# Fitting a minibinder to a Janibacter thiamine-binding domain

The binder covers a surface formed by a helix and a neighbouring strand of a thiamine-binding protein domain-containing protein from Janibacter. Hydrophobic and charged side chains share this surface, which the 93-residue minibinder meets mainly with its first helix and first strand.

Target: MLLAFSIAPSSPDAEGSYAEAVAAALRVVRDSGLPHDLGSMFTTIEGEWDEVMAVVKGCVDAMEPYGDRVGLVMKADIRAGRTGQMAAKIERVQGLLSQE

Starting binder: GQSVVSKLFDIAVKLIKKISDLVAPIAKKYGLYMELVIDISGPNVARVVFSVSKDGKELKYEPFELTEDDSDAELDAAASAFSNPAEILAPLR

Here is the predicted structure of the unmutated complex.
Amino acid sequence: MLLAFSIAPSSPDAEGSYAEAVAAALRVVRDSGLPHDLGSMFTTIEGEWDEVMAVVKGCVDAMEPYGDRVGLVMKADIRAGRTGQMAAKIERVQGLLSQE
Amino acid sequence: GQSVVSKLFDIAVKLIKKISDLVAPIAKKYGLYMELVIDISGPNVARVVFSVSKDGKELKYEPFELTEDDSDAELDAAASAFSNPAEILAPLR
């Protein structure tokens, strides 16, 4: 399963910043051991359904010290019932760029 | 203890799983994308927006509003809208 998501608290901290809350969530993704890509607006993770949703839940829980409300947007590629799809997409593009 | 936000996320994911299991075979066969928005910014409510798309065409469903009190049977009833593949595909053709 391939999932792209963006997560932030609904309100900034006392200094008017979201950065610490977002960093806390991105550490959960990094520490998960799942294949991932930390984009500027969206984070992509790959794994089985339960693994992926546990990571997103960990991100939701990491937001708790920063407020009672969470904005979360997710997009799932349902066709991706297979593993290794992130790596396969990268390899296909690299092959087209003459790395083969 | 689990927070209200965390409980609402679990209920939202449960609904999404039920919908995904119904839609996944169709989406795999016809190359459909599923897009999900979960908003837990309201007190005691999770809003879930679900849509299906292909080739720039989108079928966007009315938002689901979920509370901690939604039972598994209520989630099954909400997901039942996705039990007919022809109704999912017709707006996207």

All structures and binding effects here come from computation and would have to be checked by experiment. Each trial mutates the working design, meaning the best binder so far, and is judged against it.

## The binder's first helix and positions beyond it

Q: What does F9D do in the binder's first helix?

A: It is predicted to be severely damaging and is dropped. Binder F9 rests against target V56, K57, V60 and L72, whereas the mutant cannot be placed on the target with confidence. A short, charged side chain probably cannot replace a ring in this largely hydrophobic site.

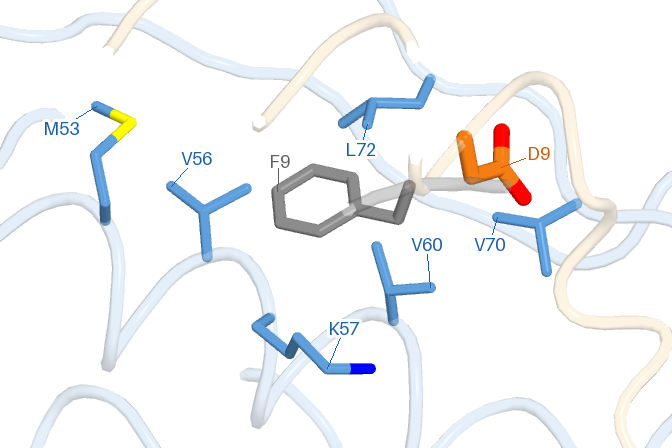
F9D near target M53, V56, K57, V60, V70 and L72, with the old side chain gray, the new one orange and target residues blue. Dashes in these pictures mark polar contacts in a single prediction; the text goes by what most predictions agree on, which may be fewer bonds.

Q: How do V5T in the first helix and M34Q in the first strand fare?

A: The pair is predicted to be beneficial and enters the working design. Binder T5 keeps valine's contact with target V70, hydrogen-bonds to its backbone and reaches target V60, which binder F9 releases. Binder Q34 still touches target I78 and adds a backbone hydrogen bond to it. Binder L36, V37 and I40 also gain contacts. Either mutation could be responsible.

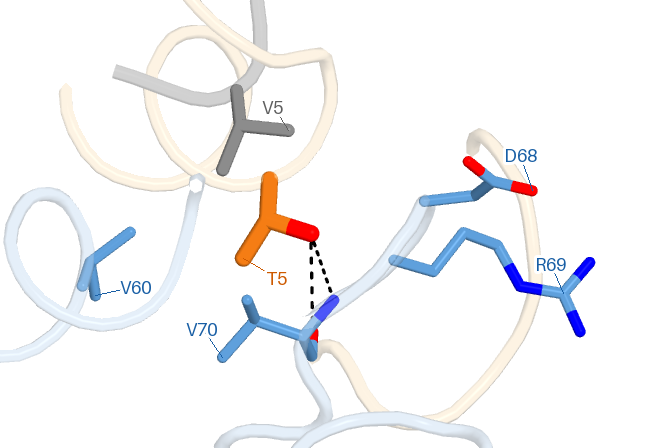
V5T beside target V60, D68, R69 and V70.

Q: What about G1H at the binder's N-terminus with S6V in the helix?

A: Together they are predicted to be deleterious and are left out. Binder G1 only grazes target E64, and histidine finds no lasting partner. Binder S6 hydrogen-bonds to target K57 and D61, which valine's side chain cannot do, so the missing hydroxyl is a plausible cause.

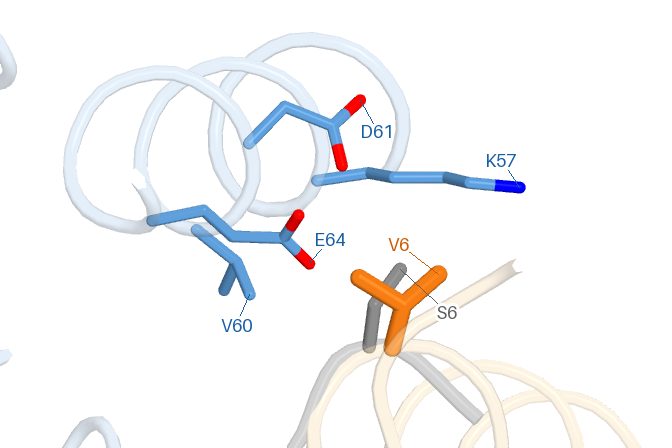
S6V among target K57, V60, D61 and E64.

Q: What follows from Y61R in the binder's third strand?

A: It is predicted to be neutral, so the working design stands. Neither side chain holds a contact with the target, although a backbone hydrogen bond between binder S3 and target E64 disappears.

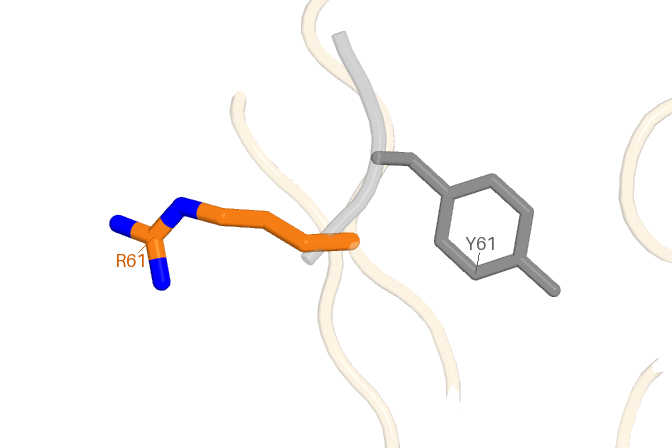
Y61R, with no target residue near enough to draw.

Q: How does F9Y in the helix fare alongside Y61R?

A: This combination is predicted to be advantageous, and both are carried forward. Binder Y9 preserves the ring's contacts with target V56, K57, L72 and M74 and adds a hydrogen bond to the backbone of target M53. Binder R61 stays clear of the target and is neutral alone, which points to F9Y as the source of the gain in this setting.

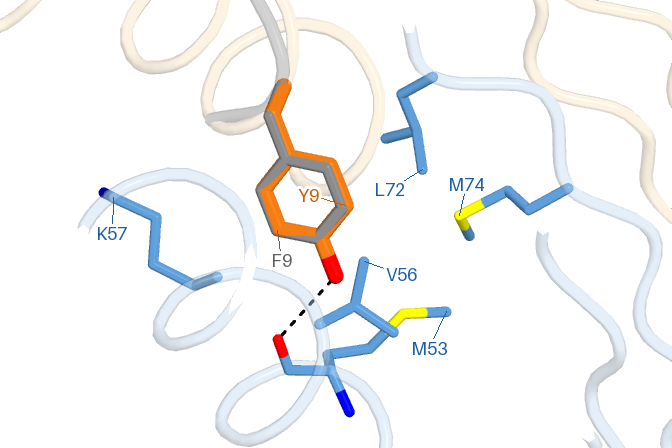
F9Y among target M53, V56, K57, L72 and M74.

Q: What happens with T5W in the helix and G42Q in the loop after the first strand?

A: The result is predicted to be damaging, and neither is kept. Tryptophan lies against target D68, R69 and V70 and bonds to the D68 backbone, but gives up threonine's contact with target V60 and its bond to V70. Binder Q42 loses glycine's faint touch on target R69. The large ring may fit poorly, though its effect is not isolated.

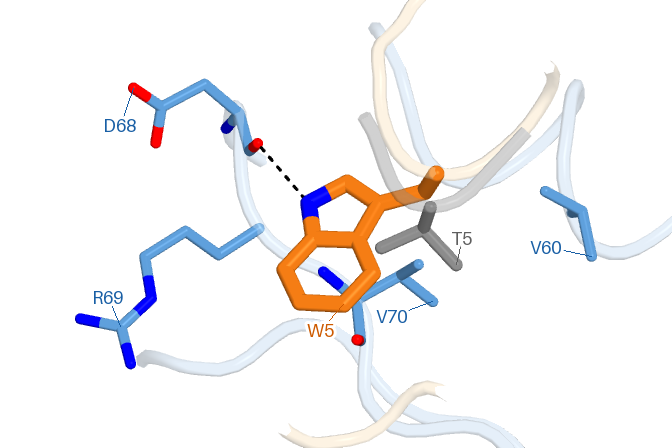
T5W near target V60, D68, R69 and V70.

## The paired strands and the patch around target W49

Q: What do Q34L and I38L do in the first strand?

A: They are predicted to be tolerated, leaving the working design unchanged. The leucines keep the packing and backbone hydrogen bonds to target I78 and M74, respectively. Strands pair through their main chains, which may explain the latitude.

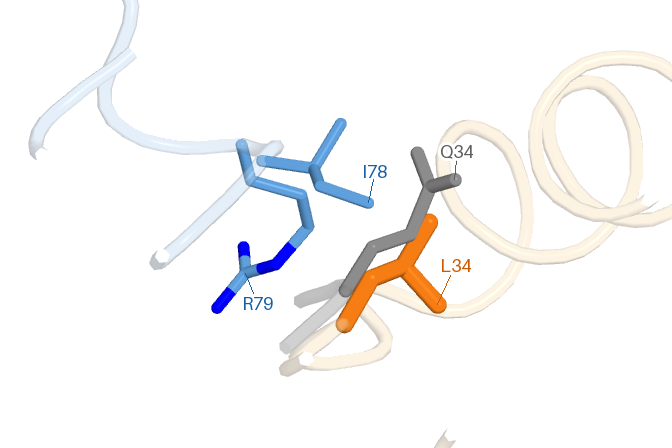
Q34L beside target I78 and R79.

Q: How does the charge reversal K17E in the helix turn out?

A: It is predicted to be neutral and is not adopted. Like lysine, glutamate leans on target W49, and it adds a hydrogen bond there, while binder Y33 gains one to target D77. Extra contacts need not improve predicted binding.

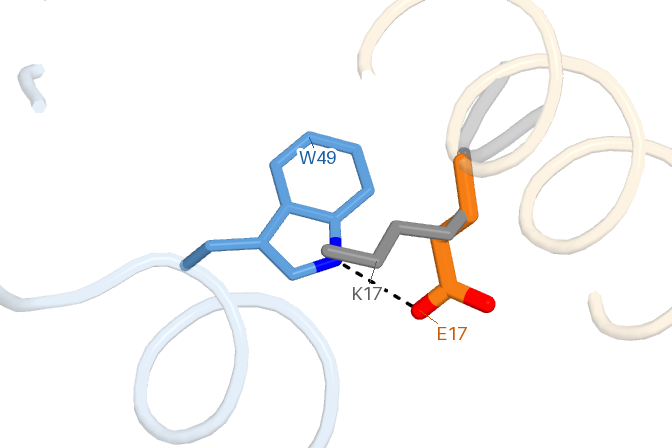
K17E beside target W49.

Q: What comes of Y33E and I40E, at opposite ends of the first strand?

A: The pair is predicted to be deleterious and is discarded. Binder position 33 still touches target R79, and position 40 keeps its packing and backbone bond with target L72, so the contacts do not explain the decline. One possibility is the cost of placing a charge against leucine.

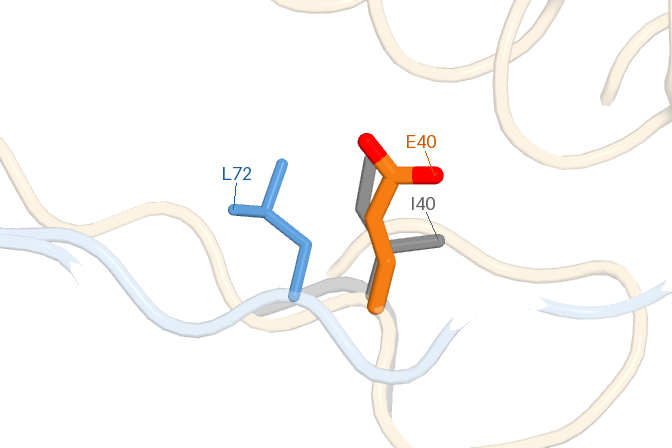
I40E beside target L72.

Q: And I40L on its own?

A: This mutation is predicted to be damaging, so isoleucine stays. Leucine still touches target L72 but loses the backbone bond. Binder T5 also loses its contact with target V60 and its bond to V70, and binder V37 leaves target K75. Isoleucine's beta-branched shape, which leucine and glutamate both lack, may help hold the strand in position.

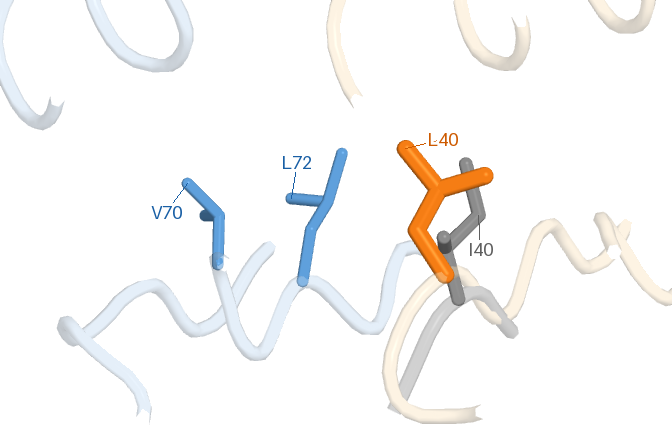
I40L near target V70 and L72.

Q: What is the effect of I16G in the helix?

A: It is predicted to be beneficial and joins the working design. Isoleucine presses on target W49, which glycine scarcely reaches. Elsewhere, binder Y33, P43 and F50 gain contacts with target D77, R69 and I78, respectively, while binder L36 stops packing against target A76. Glycine usually destabilizes helices, but removing bulk here may let the binder settle differently.

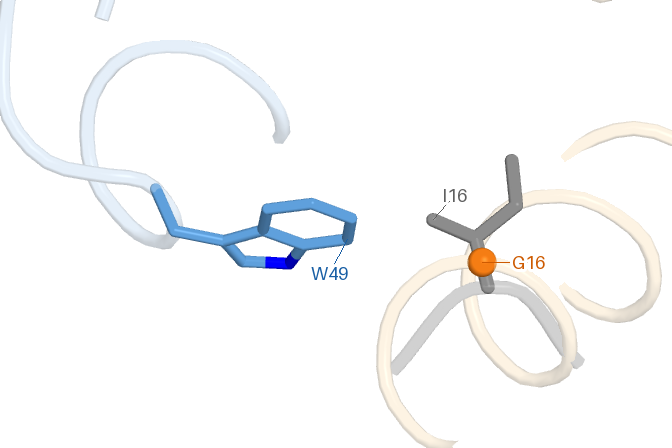
I16G beside target W49.

Q: How does E35W in the first strand fare?

A: Tryptophan is predicted to be tolerated, but is not retained. It keeps glutamate's packing against target K75, loses the salt bridge and reaches target D77. The loss and gain may offset each other.

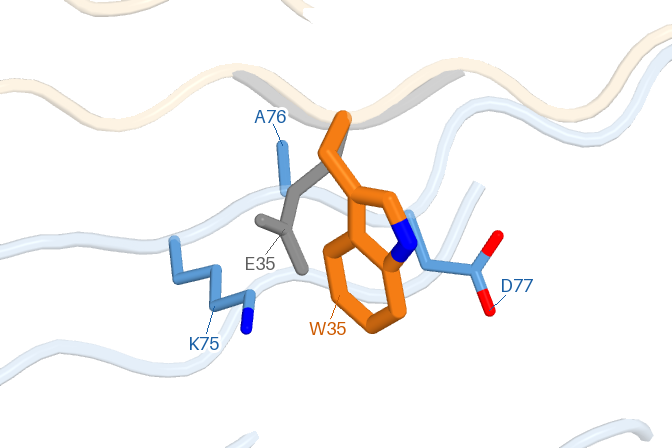
E35W near target K75, A76 and D77.

## The helix face and the flanking loops

Q: What do the adjacent helix mutations Y9K and D10P do?

A: They are predicted to be deleterious and are set aside. Lysine keeps the bond to the target M53 backbone and contacts with target V56 and L72, but lacks the ring's packing against target M53, K57 and M74. Proline removes binder D10's salt bridge to target K57 and may distort the helix. Either could account for the decline.

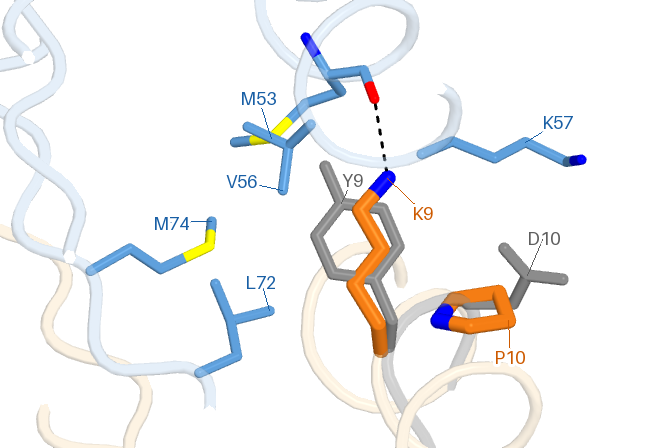
Y9K and D10P near target M53, V56, K57, L72 and M74.

Q: What about E35V in the strand with P43D in the following loop?

A: The effect is predicted to be neutral, and neither is carried forward. Valine touches target K75 without the salt bridge. Aspartate only brushes target R69, where proline packs, and binder S41 loses its backbone bond to that residue. These contacts appear dispensable here.

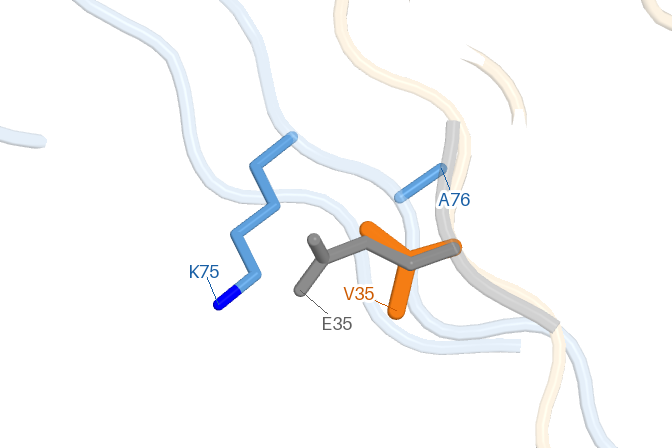
E35V beside target K75 and A76.

Q: How do Y9F in the helix and Y33P in the strand turn out?

A: Together they are predicted to be tolerated, and the working design stays as it is. Phenylalanine keeps most of the ring's contacts but loses target M74 and the bond to target M53. Proline touches target R79, whereas binder Y33 touches target D77. The hydroxyl at binder position 9 thus seems optional in this setting, unless Y33P compensates.

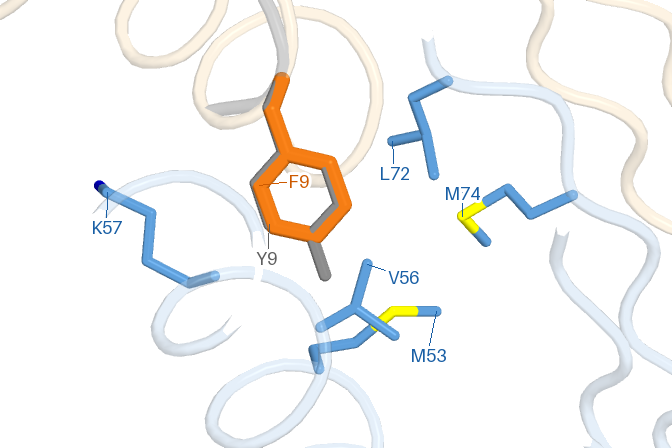
Y9F among target M53, V56, K57, L72 and M74.

Q: What follows from the loop mutations Q2R and G42E?

A: They are predicted to be neutral and are not taken up. Binder Q2 skims target K57, whereas arginine lies against target E64, which loses its hydrogen bond to binder S3. Binder E42 gives up glycine's backbone bond to target R69. These edges seem able to rearrange at little cost.

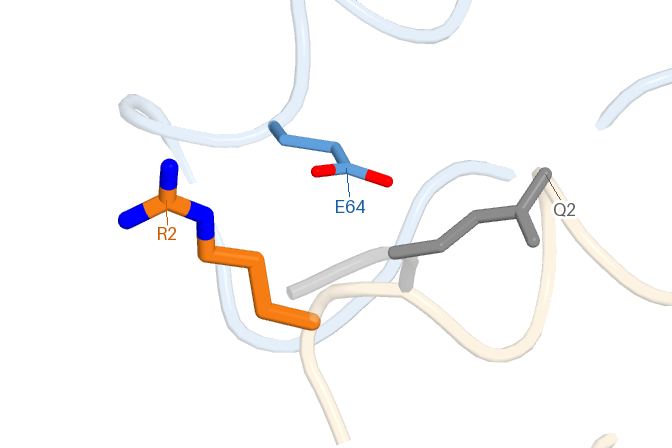
Q2R beside target E64, with the old binder overlaid on the new pose.

Q: What happens with V13Y in the helix and S41F in the loop?

A: This pair is predicted to be damaging and is dropped. Tyrosine keeps valine's contacts with target W49 and M53 and hydrogen-bonds to target W49 and D50, but binder Y9 stops packing against target M53 and M74. Binder F41 trades serine's backbone bond to target R69 for contact with target G71. Added bulk at either position may displace useful neighbours.

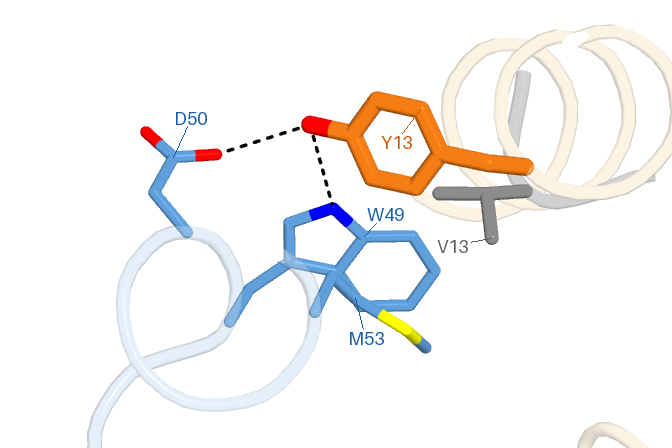
V13Y near target W49, D50 and M53.

## The whole interface

The best design carries V5T, F9Y, I16G, M34Q and Y61R, a set predicted to be strongly advantageous over the start.

Final binder: GQSVTSKLYDIAVKLGKKISDLVAPIAKKYGLYQELVIDISGPNVARVVFSVSKDGKELKREPFELTEDDSDAELDAAASAFSNPAEILAPLR

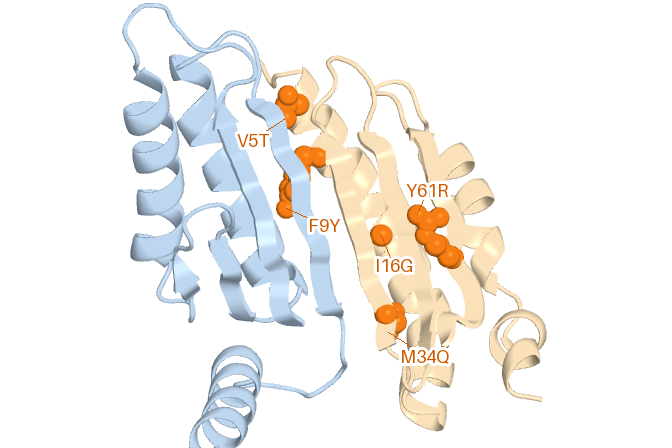
The final complex, with the target pale blue, the binder pale orange and side chains that differ from the start as orange spheres.

On the binder's helix, the predictions favor an aromatic ring at position 9, set against target V56, K57 and L72. Around it they favor small hydroxyl-bearing residues at binder positions 5 and 6, bonding to the target V70 backbone and to target K57 and D61. Binder D10 and V13 are worth keeping, although they, like positions 5 and 6, are tested only in pairs. At binder position 16, glycine is preferred to isoleucine.

Along the strand, the predictions favor backbone pairing of binder positions 34, 36, 38 and 40 with target I78, A76, M74 and L72, with isoleucine at 40. Binder positions 17, 34, 35 and 38 allow some variety. The changes to avoid are charge at binder position 9 and leucine or glutamate at 40 and, less certainly, valine at 6, proline at 10 and large rings at 5, 13 or 41.